Interviewer: The site on our target, a DUF4160 domain-containing protein from bacteria, sets a two-sided chemical problem. Greasy and aromatic side chains lie close to positively charged ones, beside a strand whose backbone can still pair. How can one small protein satisfy all three? Here are the sequences.
Target: MTHPQPGLEEDDLFLMANLSPARTGLPFVVWISPRGNAQHDIRVKVSRGPAAHNFVTVALRPLRVIGGELSAQDLELLRRWVELNWDVLRGYWDGSIQYTEDAIAQLRSIA
Starting binder, 80 residues: LSEEKMEDLIMIVGEAIGVPGTVIAKKEGKYIIFTVIARKGPIIHNKSYKIKFDDNYKILDVELISDHKIVIKVKILREN

Predicted complex (target, then binder):
């Protein structure tokens, strides 16, 4: 597979959108992003508080915690939300849903 | 800075400012500029901050460096 030559090693621009508990029905904040220049597959970030030790990185394909820690109960709640919203989450990551507000408008709550 | 570190900083800033929305981080020389884009009804607020952190990533200082309002287009519902 031919890889296009990137610019410099450092990516200058990063974008993430937060999704509050009121929007998702989850007991923590979820952050989503488009793929951008990421070399990995779709992930979300989870925040249980404002300090970095509360941050969790969760790969979605397949669903697994890859940084930080979530309880089994919280991971199961996240799994349900991801399954409910998979087409939207994948579309936003892949770029078929181009605008962040369009992705957010289509996401459903598990509450 | 790595992708993961930048994502952590975005989350710290977004949660500290307390505005639900999009956070964009861009490195500008020796500083990182955080732009928070938040929707309040039909208006998008676009605010950029220069932020200082201590060695433990605790926010030491927040400087608002620009503040813009952008009226968003209302999405038209289809007739069907």
């Amino acid at each position: 597979m031919t890889h296009p030559q990137p610019g410099l090693e450092e990516d200058d621009l990063f974008l993430m959108a937060n999704l509050s508990p009121a929007r998702t029905g989850l007991p923590f904040v979820v952050w989503i992003s488009p793929r951008g220049n990421a070399q990995h597959d779709i992930r979300v970030k989870v925040s249980r508080g404002p300090a970095a030790h509360n941050f969790v990185t969760v790969a979605l394909r397949p669903l697994r915690v890859i940084g930080g820690e979530l309880s089994a109960q919280d991971l199961e709640l996240l799994r349900r939300w991801v399954e409910l919203n998979w087409d939207v989450l994948r579309g936003y990551w892949d770029g078929s849903i181009q605008y962040t507000e369009d992705a957010i408008a289509q996401l459903r709550s598990i509450a | 800075l790595s992708e993961e570190k930048m994502e952590d900083l975005i989350m710290i800033v977004g949660e500290a400012i307390g505005v639900p929305g999009t956070v964009i981080a861009k490195k500008e020389g020796k500083y990182i500029i955080f732009t928070v884009i938040a929707r309040k009804g039909p208006i998008i607020h676009n605010k950029s901050y220069k932020i200082k952190f201590d060695d433990n990533y605790k926010i030491l200082d927040v400087e608002l460096i620009s503040d813009h309002k952008i009226v968003i287009k209302v999405k038209i519902l289809r007739e069907n």

Designer: The starting binder divides the work. Its first helix sets Met6, Ile10 and Met11 against a greasy patch that includes the target's Phe14, Met16 and Trp31, while Glu3, Glu7 and Asp8 face the target's His40 and Lys45. Its first strand pairs, backbone to backbone, with the target strand from Asp12 to Asn18. Everything here, structures and binding effects alike, is a model's reasonable guess, not a measurement.

Interviewer: The first trial is p.Glu15Met + p.Lys52Val. What happens when two charged residues become greasy?

Designer: No real change in binding is predicted, so the starting binder remains the working design. In the first helix, Glu15 hydrogen-bonds to the target's Ser47 and touches Pro50. Met15 gives up that bond but spreads over Trp31, Ser47, Gly49 and Pro50. Greasy contact may roughly repay the lost polar one. Residue 52, in a loop, has no steady target contact either way.

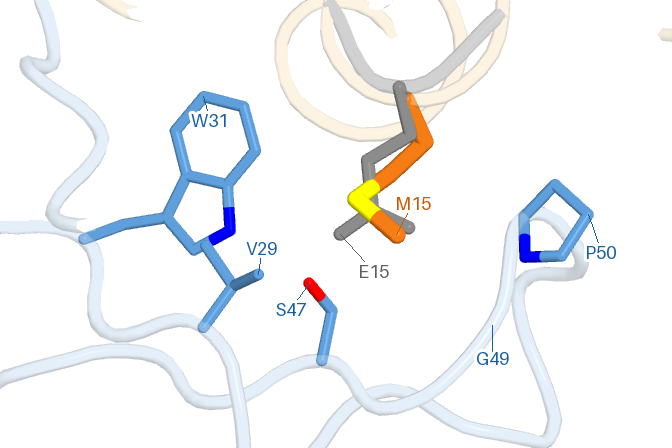
p.Glu15Met, with the old side chain in gray, the new one in orange and the target's Val29, Trp31, Ser47, Gly49 and Pro50 in blue. In every panel, a dashed line is a polar contact in that particular model; the discussion ignores those that don't recur across predictions.

Interviewer: Next, p.Glu3Asp + p.Val23Ala, which shortens two side chains.

Designer: This pair is predicted to impair binding, and it is dropped. Glu3, near the start of the helix, touches the target's Phe14 and His40 and hydrogen-bonds to His40; Asp3 keeps only Phe14. On the strand, Ala23 still pairs with Met16 through its backbone but loses Val23's contact with Trp31. Both side chains are probably too short to hold their old partners, though the trial can't say which loss matters more.

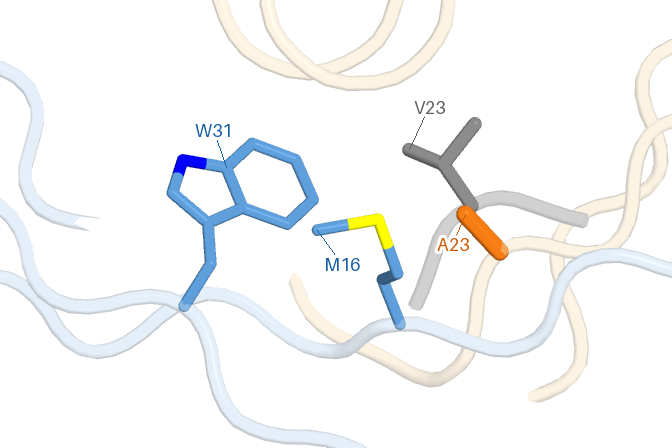
p.Val23Ala beside the target's Met16 and Trp31.

Interviewer: Now p.Glu4Asp + p.Glu15Asp, two more acids shortened by one carbon.

Designer: Here the model is predicted to improve binding, and both mutations enter the working design. Glu4 only grazes the target's Lys45 and Thr57, whereas Asp4 forms salt bridges with Arg43 and Lys45. Asp15 keeps the bond to Ser47 and touches Gly49 as well as Pro50. Glu3 and Glu7 also gain salt bridges with Arg43, while Asp8 loses its own with Lys45. More acid around Arg43 is a plausible reason, but the two mutations aren't separated.

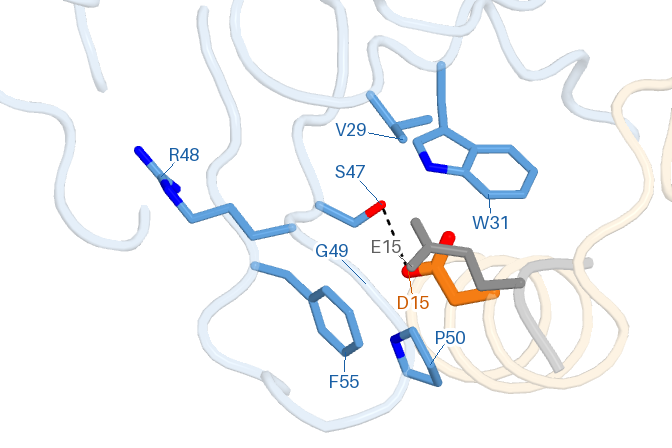
p.Glu15Asp near the target's Val29, Trp31, Ser47, Arg48, Gly49, Pro50 and Phe55.

Interviewer: Then p.Lys26Arg + p.Arg39Pro, one on the strand and one in a loop.

Designer: Binding is predicted to improve by a large margin, so the working design takes on both. Lys26 rests against the target's Asp12; Arg26 rests against Leu13 instead. Residue 39 has no steady target contact before or after. Val19 gains a hydrogen bond from its backbone to the target's Asn18. These small shifts don't explain so large a gain, and the trial can't assign it to either mutation.

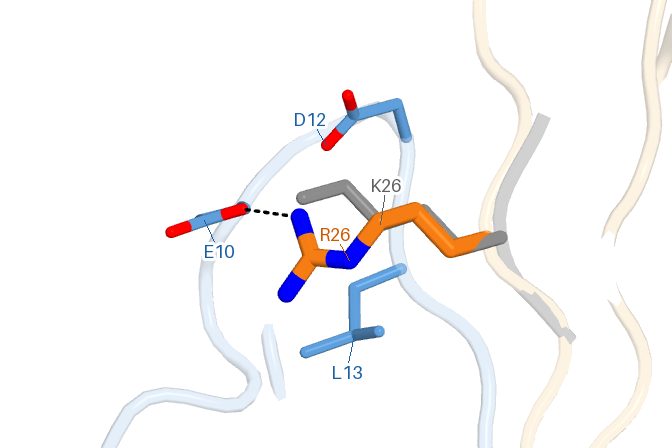
p.Lys26Arg beside the target's Glu10, Asp12 and Leu13.

Interviewer: What about p.Pro20Asp + p.Asp61Glu?

Designer: Predicted binding hardly moves, and the working design stays as it is. Pro20, in the loop before the strand, only grazes the target's Asn18 and Ser20. Asp20 looks much busier: it touches Leu19 and Ser20, hydrogen-bonds to Ser20, including its backbone, and forms a salt bridge with the target's Arg23. Perhaps the cost of drawing a charge out of water cancels the benefit. Residue 61 touches nothing steadily in either form.

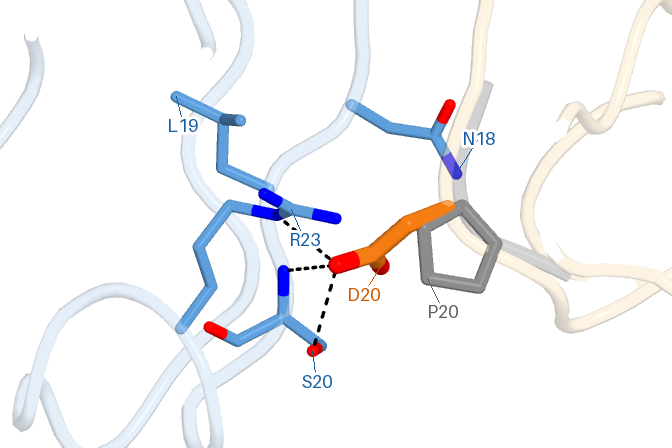
p.Pro20Asp with the target's Asn18, Leu19, Ser20 and Arg23.

Interviewer: And p.Lys27Tyr + p.Lys52Leu, which trades two positive charges for an aromatic ring and a greasy chain?

Designer: Again, no meaningful difference is predicted, so neither is kept. Lys27 pairs with the target's Asp12 through its backbone, and Tyr27 does the same while also laying its side chain on Asp12. An aromatic ring probably gains little from an acidic neighbor. Residue 52 merely grazes the target's His53 as lysine or leucine.

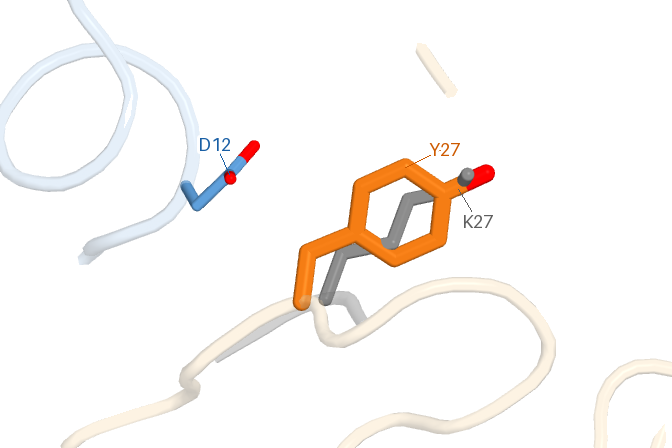
p.Lys27Tyr next to the target's Asp12.

Interviewer: The next trial is p.Gly14Ala + p.Arg26Tyr.

Designer: This one is predicted to impair binding severely, and the working design is unchanged. Gly14, late in the first helix, sits very near the target's Trp31 and Asn18; Ala14 presses on Trp31. Tyr26 reaches both Asp12 and Leu13. Meanwhile Ile10 loses Trp31, and Asp15 loses Ser47 and Gly49. Added bulk at 14 may disturb the helix's fit, but residue 26 changes too, so that is only a suspicion.

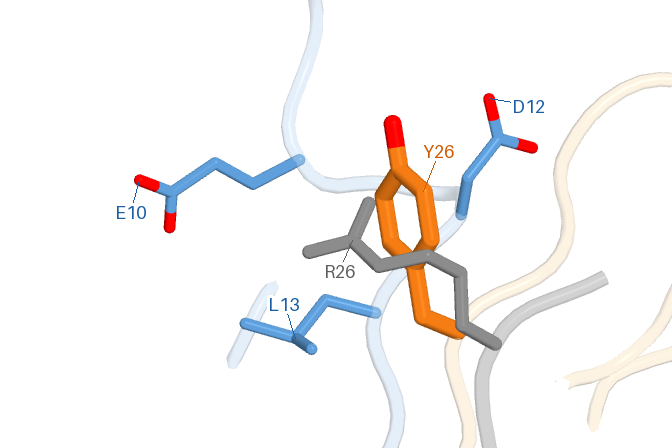
p.Arg26Tyr with the target's Glu10, Asp12 and Leu13.

Interviewer: Next comes p.Asp8Glu + p.Ile37Met, both conservative.

Designer: Binding is predicted to stay about level, so the mutations are left out. Asp8 lies against the target's Phe55, and Glu8 does likewise. Residue 37, on the second strand, has no steady target contact in either form. With charge and contacts preserved, a flat result is unsurprising.

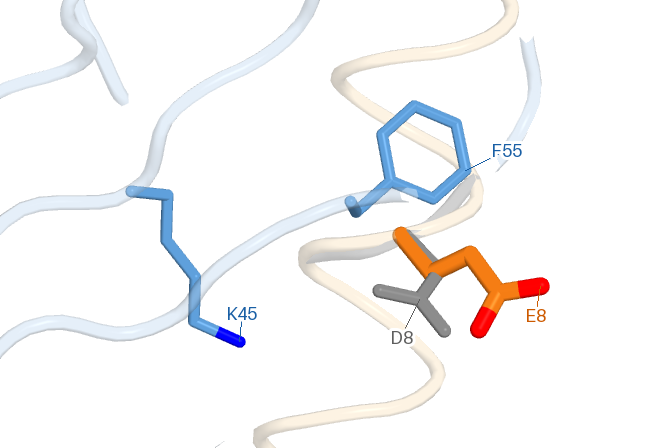
p.Asp8Glu near the target's Lys45 and Phe55.

Interviewer: p.Asp8Glu returns, now with p.Lys52Glu.

Designer: The prediction is flat once more, and the working design holds. Glu8 keeps Phe55. Glu52 loses even the light touch on His53, and Glu7 loses its salt bridge with the target's Arg43 while keeping Lys45. The model seems to tolerate losing that one bridge, perhaps because other acids remain nearby.

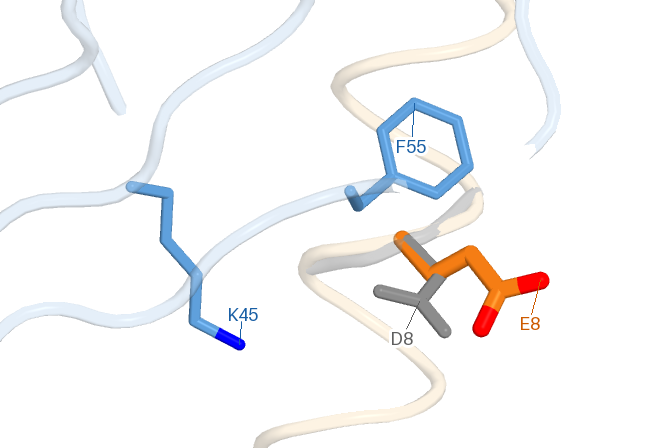
p.Asp8Glu, paired here with p.Lys52Glu, near the target's Lys45 and Phe55.

Interviewer: p.Pro20Asp also comes back, this time with p.Lys40Ser.

Designer: It makes no clear difference to predicted binding, and nothing is carried forward. Asp20 repeats its contacts with Leu19, Ser20 and the target's Arg23. Ser40, replacing a loop lysine without steady contacts, adds a hydrogen bond to that same arginine. Extra polar contacts at this edge bring no predicted gain, possibly because water already serves those groups well.

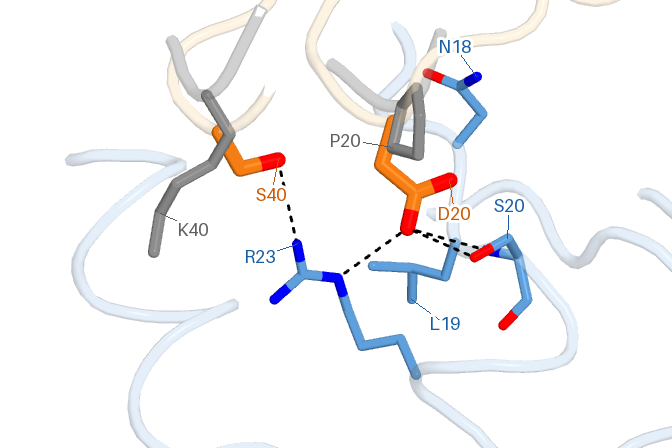
p.Pro20Asp and p.Lys40Ser around the target's Asn18, Leu19, Ser20 and Arg23.

Interviewer: Now p.Gly14Tyr + p.Arg26His.

Designer: The pair is predicted to impair binding by a wide margin, so it is rejected. The model can't place this complex with confidence, which leaves no new contacts to interpret. What is lost is Gly14's close approach to Trp31 and Arg26's contact with Leu13. A tyrosine is far larger than glycine, so crowding at 14 is a reasonable guess, though not an isolated one.

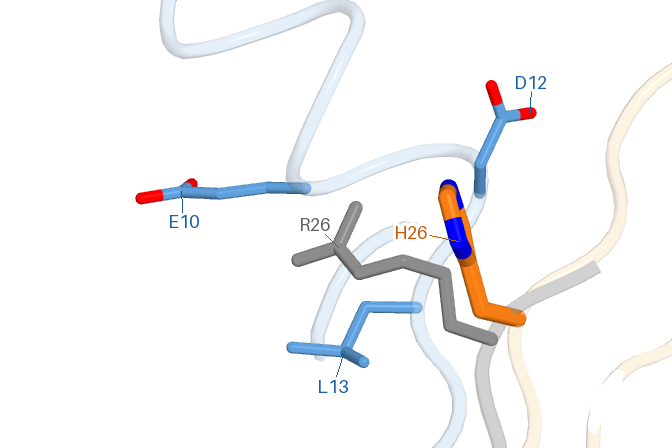
p.Arg26His with the target's Glu10, Asp12 and Leu13.

Interviewer: Consider p.Met6Asn + p.Pro39Gly.

Designer: The outcome is predicted to be worse binding, and the working design keeps Met6 and Pro39. Met6 covers the target's Phe14 from the helix. Asn6 still touches that ring, but a polar side chain probably suits it less than a greasy one. Residue 39 makes no steady contact as proline or glycine, so contacts can't reveal its share of the loss.

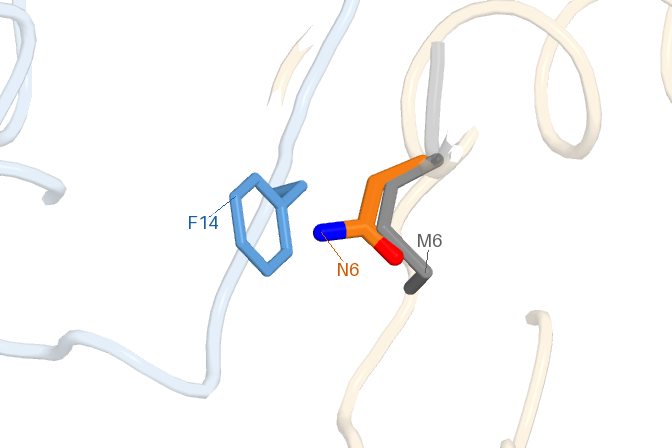
p.Met6Asn against the target's Phe14.

Interviewer: The following trial is p.Asp15Met + p.Arg26Lys. How does methionine fare at 15 in this newer background?

Designer: Much as before: predicted binding is essentially unchanged, and the mutations aren't adopted. Met15 gives up Asp15's bond to Ser47 and covers Val29, Trp31, Ser47, Gly49 and Pro50. Lys26 stays on Leu13, as Arg26 does. Elsewhere Pro39 gains contact with the target's Glu101 and Ile12 loses His53. Position 15 seems able to trade polarity for greasy surface.

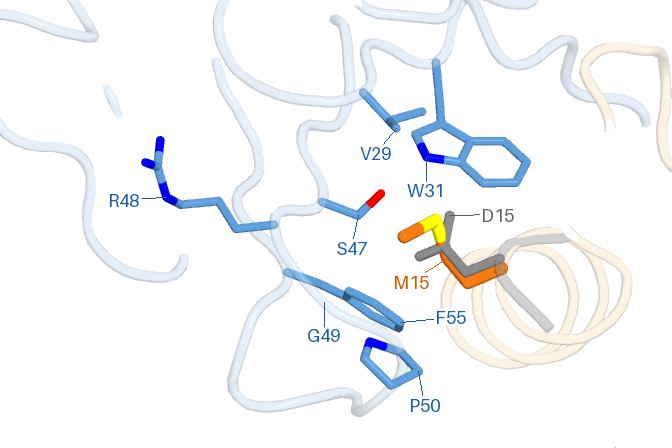
p.Asp15Met near the target's Val29, Trp31, Ser47, Arg48, Gly49, Pro50 and Phe55.

Interviewer: Next is p.Glu7Ser + p.Ala16Leu.

Designer: These mutations are predicted to impair binding, so Glu7 and Ala16 stay. Glu7 lies mid-helix, bridging to the target's Arg43 and Lys45 and touching Met16. Ser7 keeps only Met16, and Glu3 loses Phe14 and its own bridge to Arg43. Removing a negative charge beside two positive ones is the likely problem. Leu16 just grazes Pro50, as Ala16 does, though its part isn't tested alone.

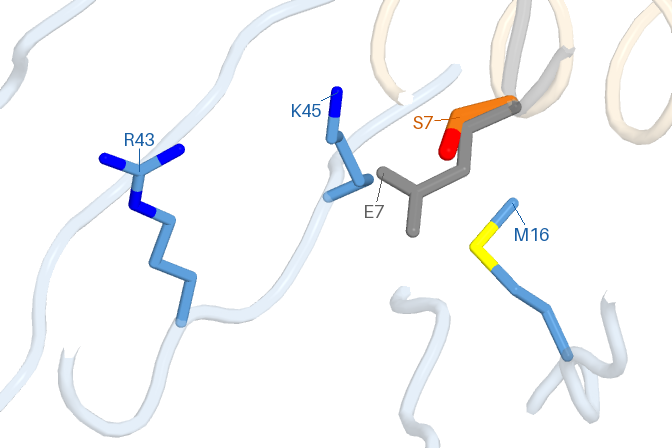
p.Glu7Ser with the target's Met16, Arg43 and Lys45.

Interviewer: And p.Glu7Asp + p.Ile12Val, which keeps the acid at 7 but shortens it?

Designer: Predicted binding is about the same, leaving the working design alone. Asp7 holds Lys45 and Met16 but loses Arg43, and Glu3 loses Arg43 too. Val12 keeps Ile12's contacts with the target's His53 and Phe55. Retaining the charge near Lys45 may be what matters at 7.

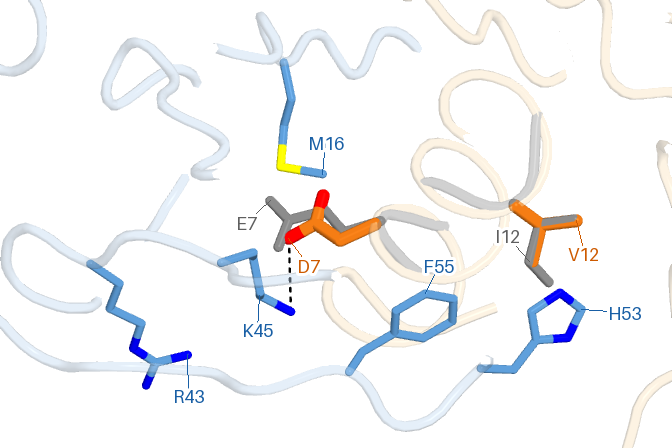
p.Glu7Asp and p.Ile12Val among the target's Met16, Arg43, Lys45, His53 and Phe55.

Interviewer: Then p.Asp4Glu + p.Arg26Lys, which restores two starting residues.

Designer: No appreciable change is predicted, and the working design retains Asp4 and Arg26. Glu4 only skims Arg43 and Lys45, and Glu3 and Glu7 lose Arg43 as well. Lys26 gains a salt bridge with the target's Glu10 and touches Asp12 and Leu13. That new charge pairing may offset the losses.

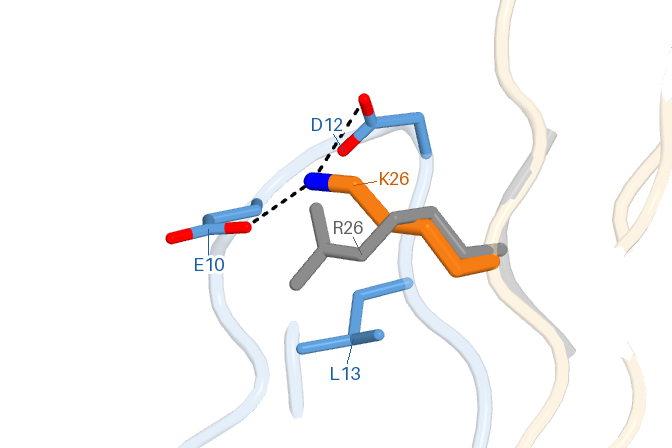
p.Arg26Lys beside the target's Glu10, Asp12 and Leu13.

Interviewer: Now p.Arg26Ala + p.Lys69Leu.

Designer: This too is predicted to leave binding roughly where it was, so neither is kept. Ala26 barely reaches Asp12 and Leu13, yet little seems lost, which suggests that the long side chain at 26 isn't essential. Residue 69, on the fourth strand, has no steady target contact either way, and Pro39 touches Glu101.

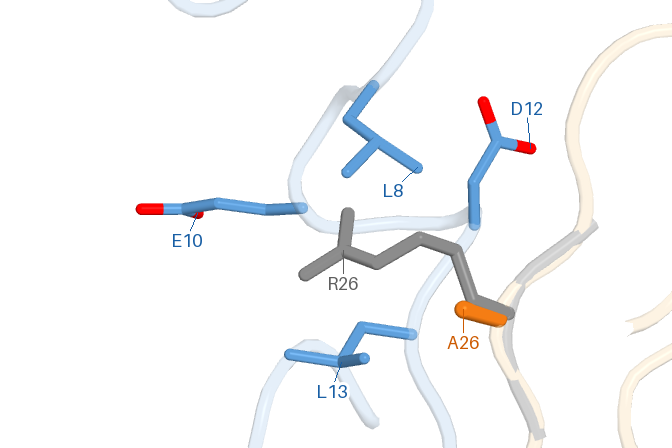
p.Arg26Ala near the target's Leu8, Glu10, Asp12 and Leu13.

Interviewer: Next, p.Pro20Val + p.Val23Arg.

Designer: Binding is predicted to be greatly impaired, and the mutations are discarded. Val20 touches the target's Arg23. The binder's own Arg23 keeps the backbone pairing with Met16, still lies on Trp31 and adds a hydrogen bond to Asn18. On paper it gains contacts, but a large charged side chain probably suits this greasy spot poorly. Val20 may contribute as well.

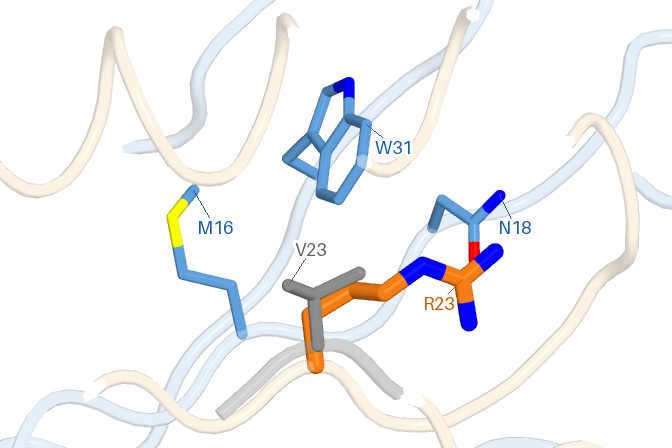
p.Val23Arg with the target's Met16, Asn18 and Trp31.

Interviewer: That was the last trial. Which design comes out on top?

Designer: The one carrying p.Glu4Asp + p.Glu15Asp + p.Lys26Arg + p.Arg39Pro, predicted to bind far better than the starting binder.
Best design: LSEDKMEDLIMIVGDAIGVPGTVIARKEGKYIIFTVIAPKGPIIHNKSYKIKFDDNYKILDVELISDHKIVIKVKILREN

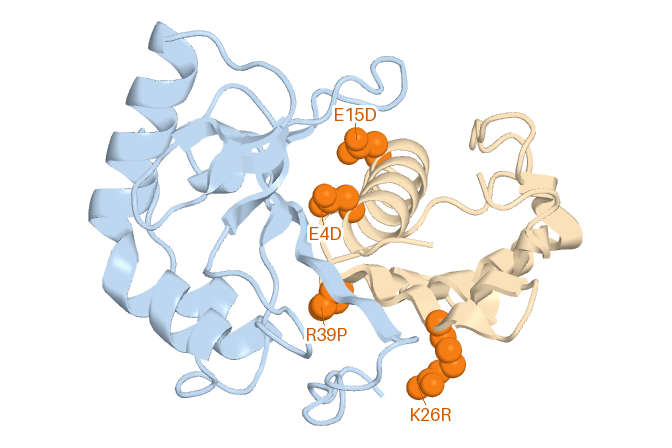
The whole complex, target in pale blue and binder in pale orange, with the side chains that differ from the start as orange spheres.

Interviewer: So what does this target want from a binder?

Designer: The predictions favor a helix that is greasy on one side and acidic on the other, beside a strand that pairs with the target's Asp12 to Asn18. Position 6 should stay greasy against Phe14. Ile10 and Met11 cover Met16 and Trp31, though neither is itself varied. Position 7 wants an acid for Lys45: aspartate holds up where serine comes with a loss. Position 3 seems to favor the longer glutamate, which reaches His40. Position 8 accepts either acid, and 15 accepts an acid or methionine.

On the strand, position 23 calls for a modest greasy side chain such as valine. Alanine and arginine both accompany losses there, even with the backbone pairing intact. Position 26 is tolerant, since arginine, lysine and alanine score alike in the working design. That makes Pro39 a candidate for much of the large gain, but it is never tested alone.

The main things to avoid are bulk at Gly14, loss of acid at 7, and polar or charged side chains on the greasy patch. The warning about Gly14 is provisional, because residue 26 changes each time too. And a longer list of contacts is no guarantee: Asp20 adds several without any predicted benefit.